Researcher: The target is a lipocalin-like domain-containing protein from Phycisphaerae: MLRLRSTVALGLLLALPACTTSFRTSDLDGTWIGRDHTINSRGQSVTSKEIVLQVDDNGLINGTTTWALIDGAGGNDGDAPVAGDTEDIIGVFDATSGEFYLVETEERGFWRGRMLSRDRIQAFLVQSGDKPVAAVVRLQRRTD

The starting design is a 71-residue minibinder: SDDAARRRRNEEISALIEDLIEKARSPNLRQLLKGLLEEFLKNIDDDKYAEKAYRIAKLYAEYIAEEERRR

Predicted structure:
């Protein structure tokens, strides 16, 4: 009896069920807050962030992002460091995968993110050009 | 009227930022908030900027409240 019969057993071991998570489109709706590091052309910052998302039944998003400088270099919008700003966004959400994309309507930034749970999201902010910025943020649902 | 509502909004925003300046314990954070107030007052007739300043100030308020809870 050949030990390579373990090939069938190995195949069975590799067939472990994957965890799947699906969401409703309304699960991304709401206000999300957090604080993380950001890097831009001025250097590193710690910023508090707020993302307000209004998500319709088709997974279309309208909202805002707001940031406030807590420490570090500050924003790169203009000649002097900027302490905070608010940007209007639009986007899309795929409730089956939990993935969402946001684009800033007045800047070249975009966000790629996903739901980790109903109360936590993770997102990457990427903006290129003359005002480069990159961040990964972990946000929690604001409870009122 | 729109003018009365704008005046009330501006008073609320100024009061919020001034309260945050009093509560902030970090000199750096206090200076950032003073800068926010100064820019708000320069742009007091700009409704879009006033809304931005308000949202930024609320985010600072949440940070300061969180900082107080950790003590």

Where do they meet?

Modeller: Mainly on the target's strands, where binder helix 3 lies across Ser48 to Glu50, Thr64 to Ile70 and Gly84 to Thr86, with Arg35 and Arg142 nearby. Helix 2 reaches target Leu69 and Ile70. The structures are computed, and so is every effect on binding; nothing is measured.

Researcher: What does L32H+R55Y+Y60R+R70E do?

Modeller: Binder Leu32 touches target Leu69, Arg55 hydrogen-bonds to Thr64, Tyr60 covers Ala68 to Ile70, and Arg70 sits near Arg35. Predicted binding is much weaker, with no reliable placement. Losing two hydrophobic contacts may matter, but the changes cannot be separated.

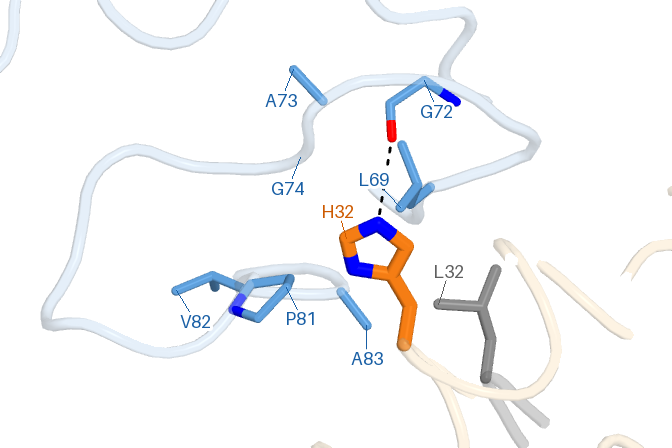
L32H near target Leu69, Val82 and Ala83, with the old side chain gray, the new orange and target residues blue. In every panel, a dashed line is a polar contact in that particular model; the discussion ignores those that don't recur across predictions.

Researcher: And L59M?

Modeller: Binder Leu59 rests on target Ser48 to Glu50 and Thr66 to Ala68. Predicted binding weakens. Methionine touches the same residues, so the contacts alone don't explain it; leucine's shape may fit better.

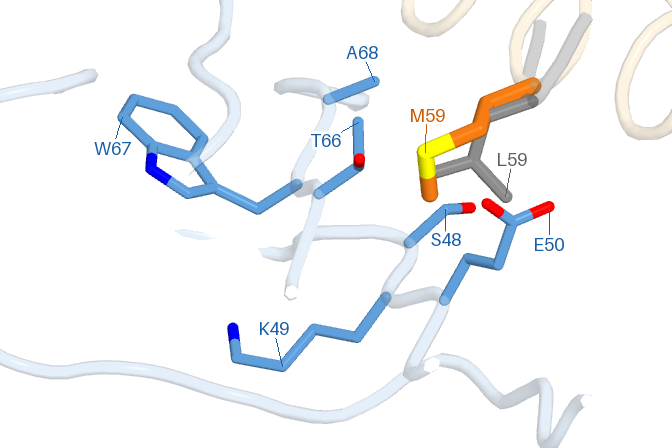
L59M beside target Ser48 to Glu50 and Thr66 to Ala68.

Researcher: What about E11A+L32E+E38K+D45G?

Modeller: Of these binder residues, only Leu32 steadily touches the target, at Leu69. The mutant is predicted to bind far more weakly. Glu32 only grazes target Leu69, Val82 and Ala83, although binder Glu39 gains contact with Pro81. A charge on that hydrophobic patch is a plausible cause.

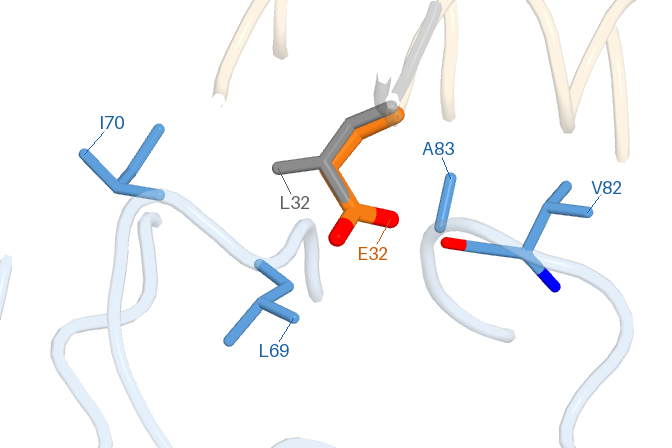
L32E near target Leu69, Val82 and Ala83.

Researcher: How does L32T+R55L+I56L+R70K fare?

Modeller: Binder Leu32 meets target Leu69, Arg55 bonds to Thr64, Ile56 lies on Gly84 and Asp85, and Arg70 neighbours Arg35. Predicted binding is weaker. Thr32 shifts to Ala83, Leu55 to Thr86, and Leu56 to Ala68 and Gly84, while Lys70 keeps the like-charge pairing. The new packing apparently fails to repay what is lost.

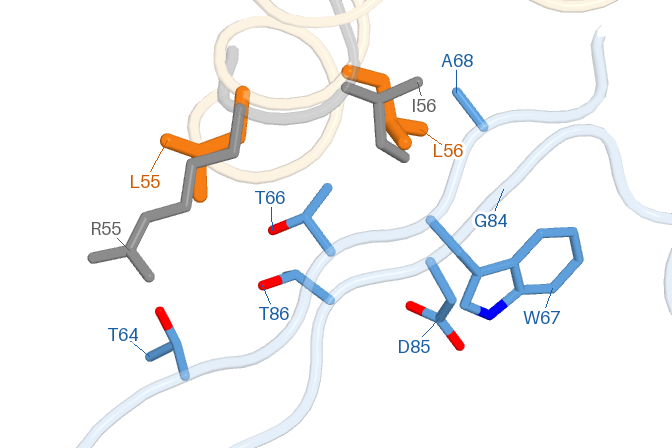
I56L and R55L near target Thr64, Ala68, Gly84 and Thr86.

Researcher: What happens with N28T+Y60F+Y63I+E66L?

Modeller: Binder Asn28 and Tyr60 hydrogen-bond to the target backbone at Ile70 and Leu69. Tyr63 leans on Arg35 and Ile70, and Glu66 forms a salt bridge with Arg35. Predicted binding falls sharply, and the pose becomes uncertain. Several polar groups vanish together, including Tyr60's hydroxyl, so none can be singled out.

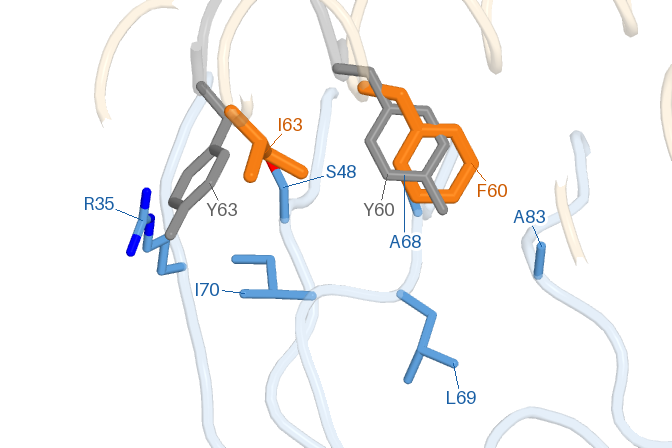
Y60F and Y63I near target Arg35, Leu69 and Ile70.

Researcher: And R55M+I56L+L59I+Y60W?

Modeller: These binder residues span target Thr64, Gly84 and Asp85, Ser48 to Glu50, and Thr66 to Ile70. The predictions give much weaker binding. Met55 merely brushes Glu50 and Thr66, and Leu56 trades Asp85 for Ala68. Ile59 loses Lys49 and Trp67, while Trp60 keeps the backbone bond and reaches Ala83 but stops packing against Leu69 and Ile70. Being hydrophobic is probably not enough without the matching shape.

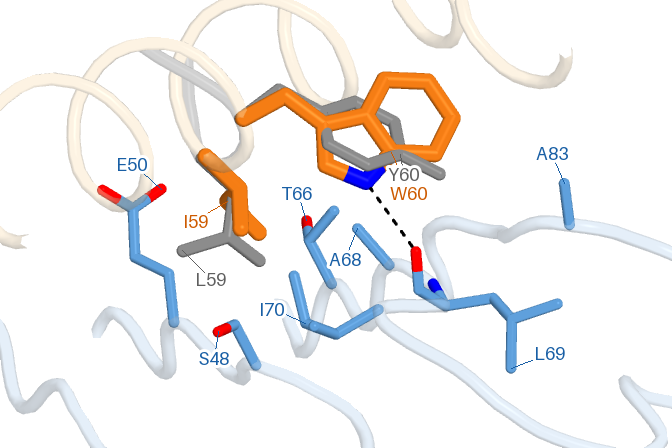
L59I and Y60W near target Glu50, Thr66, Ala68 and Leu69.

Researcher: What of L16F+R25E+N28Q+E62G?

Modeller: Binder Leu16 and Arg25 have no lasting target contact. Asn28 bonds to target Ile70's backbone, and Glu62 pairs with Arg142. Binding is predicted to weaken. None of the new residues holds a contact, so either lost polar link could be responsible.

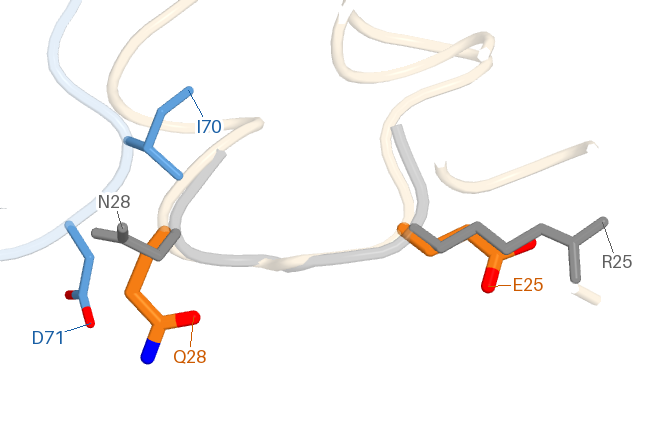
N28Q and R25E with target Ile70 and Asp71.

Researcher: What does E66L do alone?

Modeller: It replaces the binder's salt-bridge partner for target Arg35. Predicted binding drops. Leucine finds no steady contact, which suggests the charge pair is useful.

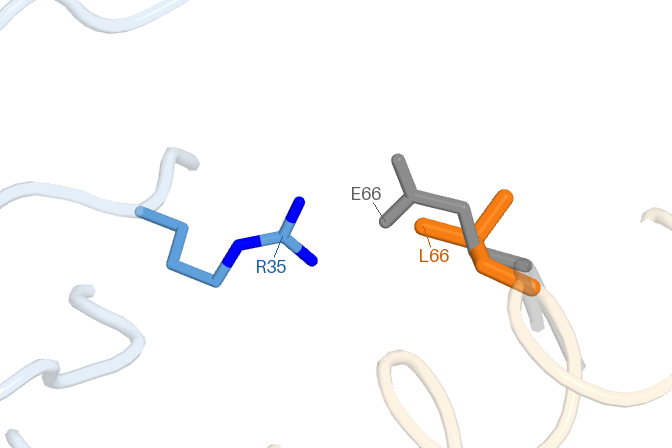
L66 replacing Glu66 in E66L, beside target Arg35.

Researcher: And E66Q?

Modeller: Binder Glu66, paired with target Arg35, becomes a neutral residue of similar shape. This gives weaker predicted binding. Glutamine makes no steady contact, though binder Glu62 gains one with target Ile33. With the leucine result, this points to the negative charge itself.

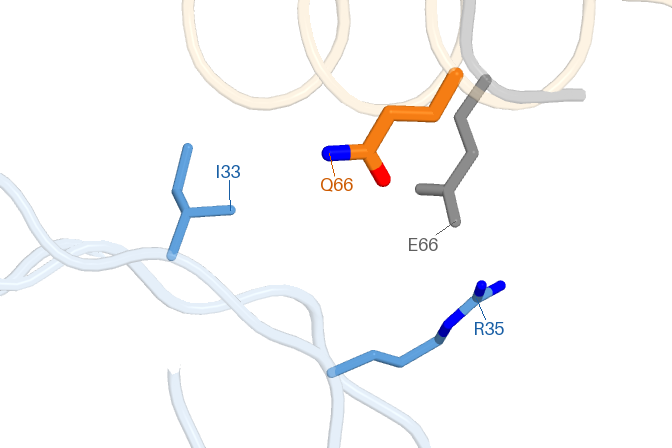
E66Q with target Ile33 and Arg35.

Researcher: How about L59Y?

Modeller: Binder Leu59 sits over the target strands carrying Lys49 and Trp67. Predicted binding is far weaker, and no convincing complex emerges. The ring is probably too bulky where helix and sheet come so close.

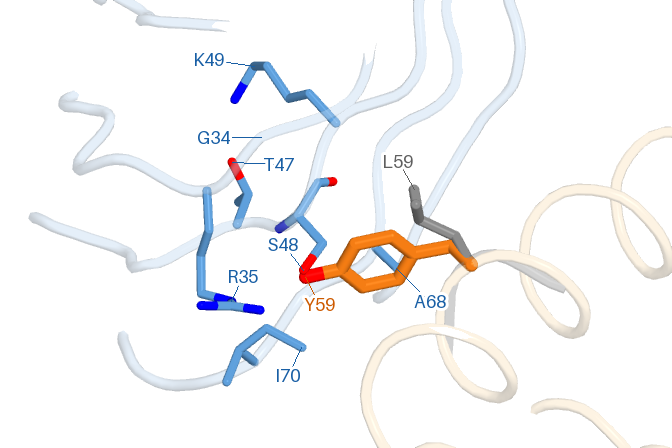
L59Y laid onto the earlier design's pose, near target Ser48, Lys49 and Ala68.

Researcher: What does E62G do by itself?

Modeller: Binder Glu62 forms the salt bridge to target Arg142. Weaker binding is predicted. Glycine loses that contact and may also loosen the helix. This change could account for the loss in the earlier mutant containing it.

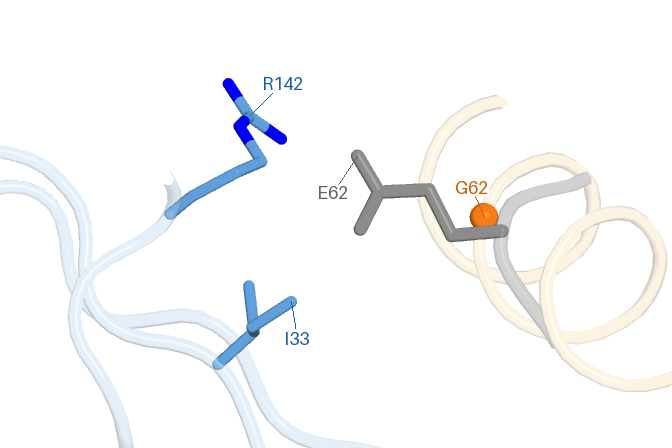
E62G with target Ile33 and Arg142.

Researcher: And I56N?

Modeller: Binder Ile56 lies against target Gly84 and Asp85. Predicted binding weakens greatly, leaving no dependable pose. Glycine exposes a flat stretch of backbone, which a hydrophobic side chain likely covers better than a polar amide.

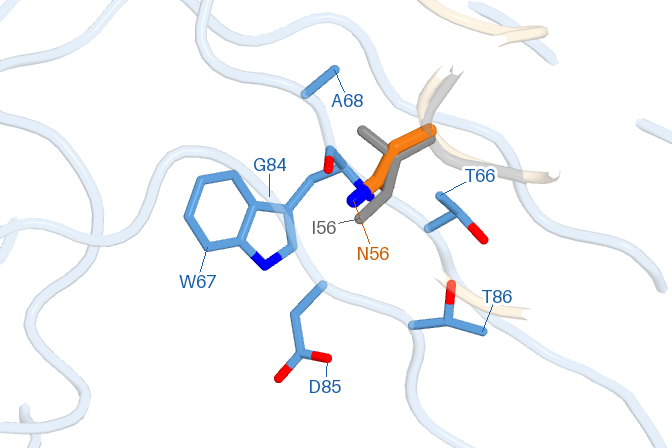
I56N laid onto the earlier design's pose, near target Gly84, Asp85 and Thr86.

Researcher: What about K52F+I56Y+L59H+E62W?

Modeller: Binder Lys52 and Glu62 pair with target Asp85 and Arg142, and Ile56 and Leu59 pack on the strands between. The mutant has much weaker predicted binding and no settled position. Four rings may crowd the interface, and both salt bridges are removed too.

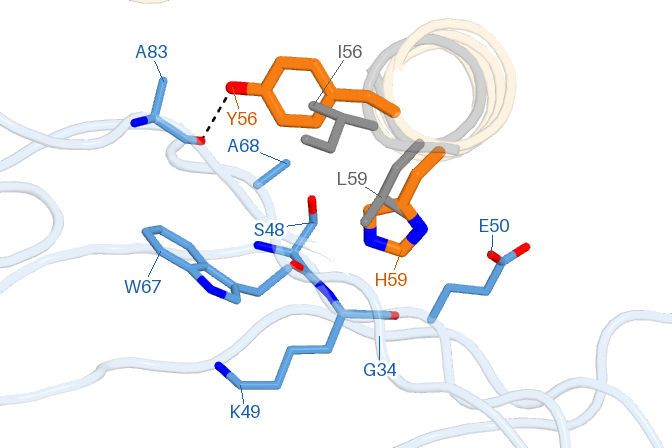
L59H and I56Y near target Ser48, Glu50, Trp67 and Ala68.

Researcher: How does L32D fare?

Modeller: Binder Leu32 nestles against target Leu69. Predicted binding is much weaker, without a trustworthy pose. This single change supports the idea that the patch wants a hydrophobic partner, consistent with the mutants carrying histidine, glutamate or threonine here.

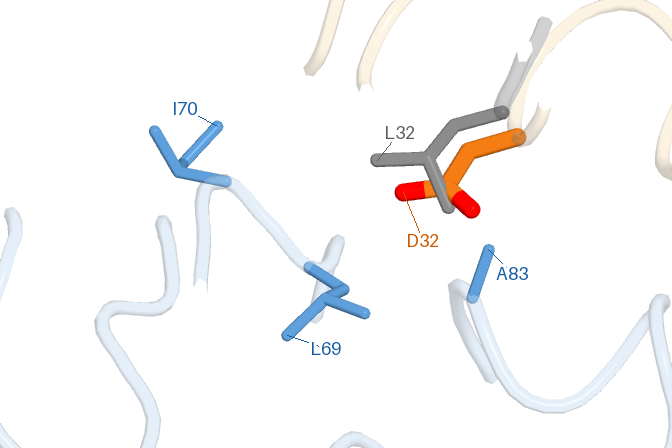
L32D near target Leu69, Ile70 and Ala83.

Researcher: And Y60L+Y63F+E66D+R70A?

Modeller: Binder Tyr60 covers target Ala68 to Ile70, Tyr63 touches Ile70 and Arg35, and Glu66 and Arg70 both lie near Arg35. Predicted binding declines steeply, and the placement is unclear. Losing Tyr60's ring and backbone bond is one possible cause among several.

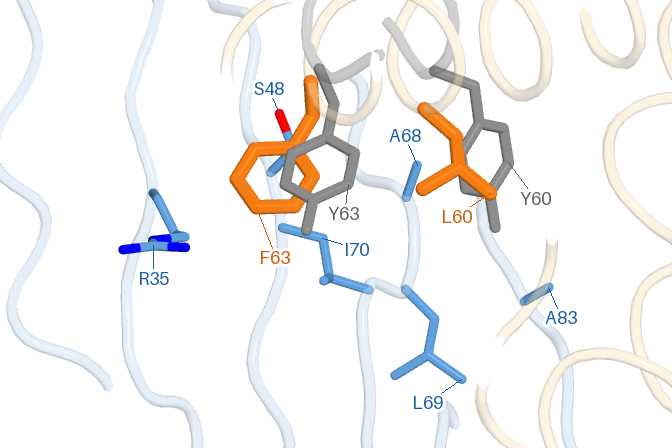
Y60L and Y63F near target Arg35, Leu69 and Ile70.

Researcher: What does L29V do?

Modeller: Binder Leu29, in helix 2, has no steady target contact. Predicted binding is stronger, and this mutant replaces the starting design as the running best. Val29 packs against target Ile70, and binder Leu32 now also reaches Ala83. The smaller side chain may let helix 2 settle closer.

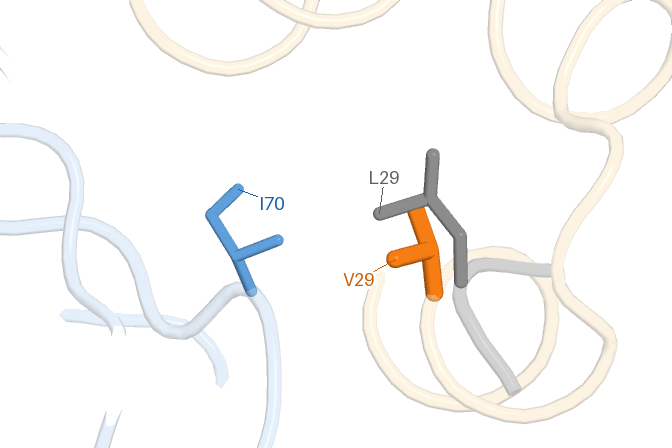
L29V beside target Ile70.

Researcher: What about N28Q+F40H+K58R+E62D on top of that?

Modeller: In the running best, binder Asn28 only skims target Asp71, and Phe40 has no steady contact. Lys58 sits near Arg142, which pairs with Glu62. Predicted binding strengthens, so all four changes are carried forward. Gln28 packs against Asp71 and hydrogen-bonds to Gly72's backbone. Arg58 packs against Arg142 despite their like charges, Asp62 keeps the salt bridge, and His40 stays clear. Glutamine's reach may help, but no change is isolated, and N28Q made no contact in the earlier mutant without Val29.

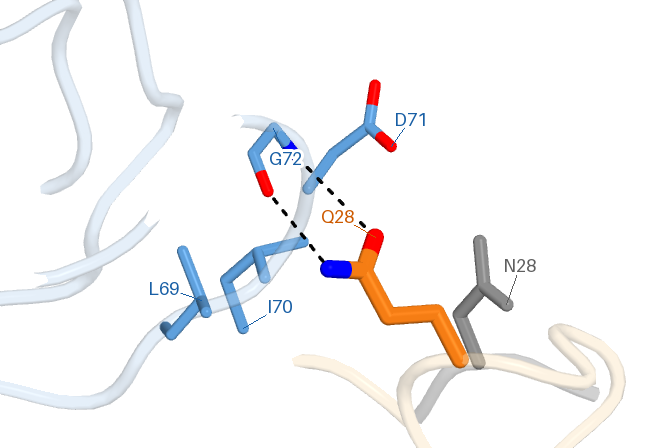
N28Q near target Ile70, Asp71 and Gly72.

Researcher: And R71Q?

Modeller: Binder Arg71, at the chain's end, has no steady target contact. Predicted binding is essentially unchanged, and the running best stays. Glutamine makes no contact either, as expected away from the interface.

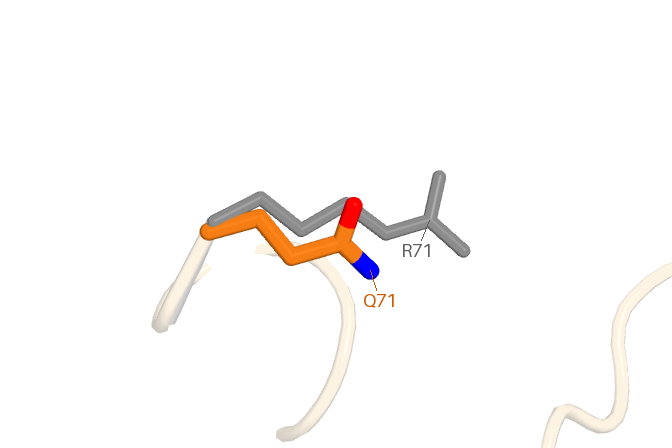
R71Q, with no target residue close enough to be drawn.

Researcher: Which design comes out best overall?

Modeller: The one carrying N28Q+L29V+F40H+K58R+E62D, with a confidently modelled interface and far stronger predicted binding than the start: SDDAARRRRNEEISALIEDLIEKARSPQVRQLLKGLLEEHLKNIDDDKYAEKAYRIARLYADYIAEEERRR

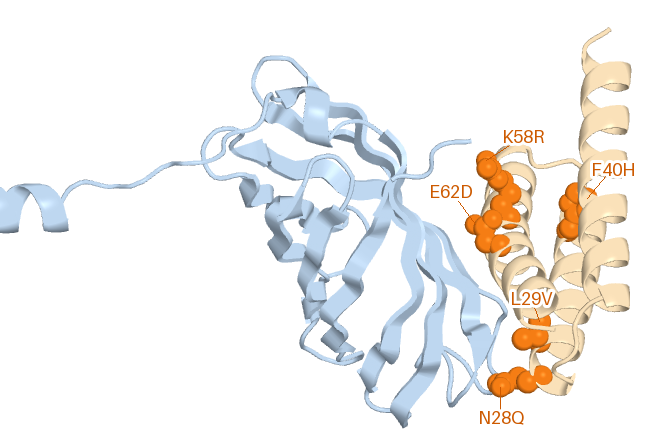
The final complex, with the target pale blue, the binder pale orange and side chains differing from the start as orange spheres.

Researcher: So what does this target want from a binder?

Modeller: The predictions favor closely fitted hydrophobic side chains: binder Leu59 on the central strands, Ile56 over target Gly84, Leu32 against Leu69 and Pro81 to Ala83, and Val29 on Ile70. Around them, they favor acids at binder positions 62 and 66, facing target Arg142 and Arg35.

The best design also has Tyr60 bonding to the target backbone at Leu69 and Ala83, Tyr63 on Arg35 and Ile70, Gln28 reaching Gly72, and Lys52 and Arg55 pairing with Asp85 and Glu50, though none of these is tested alone. The predictions argue against charge at binder position 32, a polar amide at 56, a bulky ring or even methionine at 59, and removing either acid.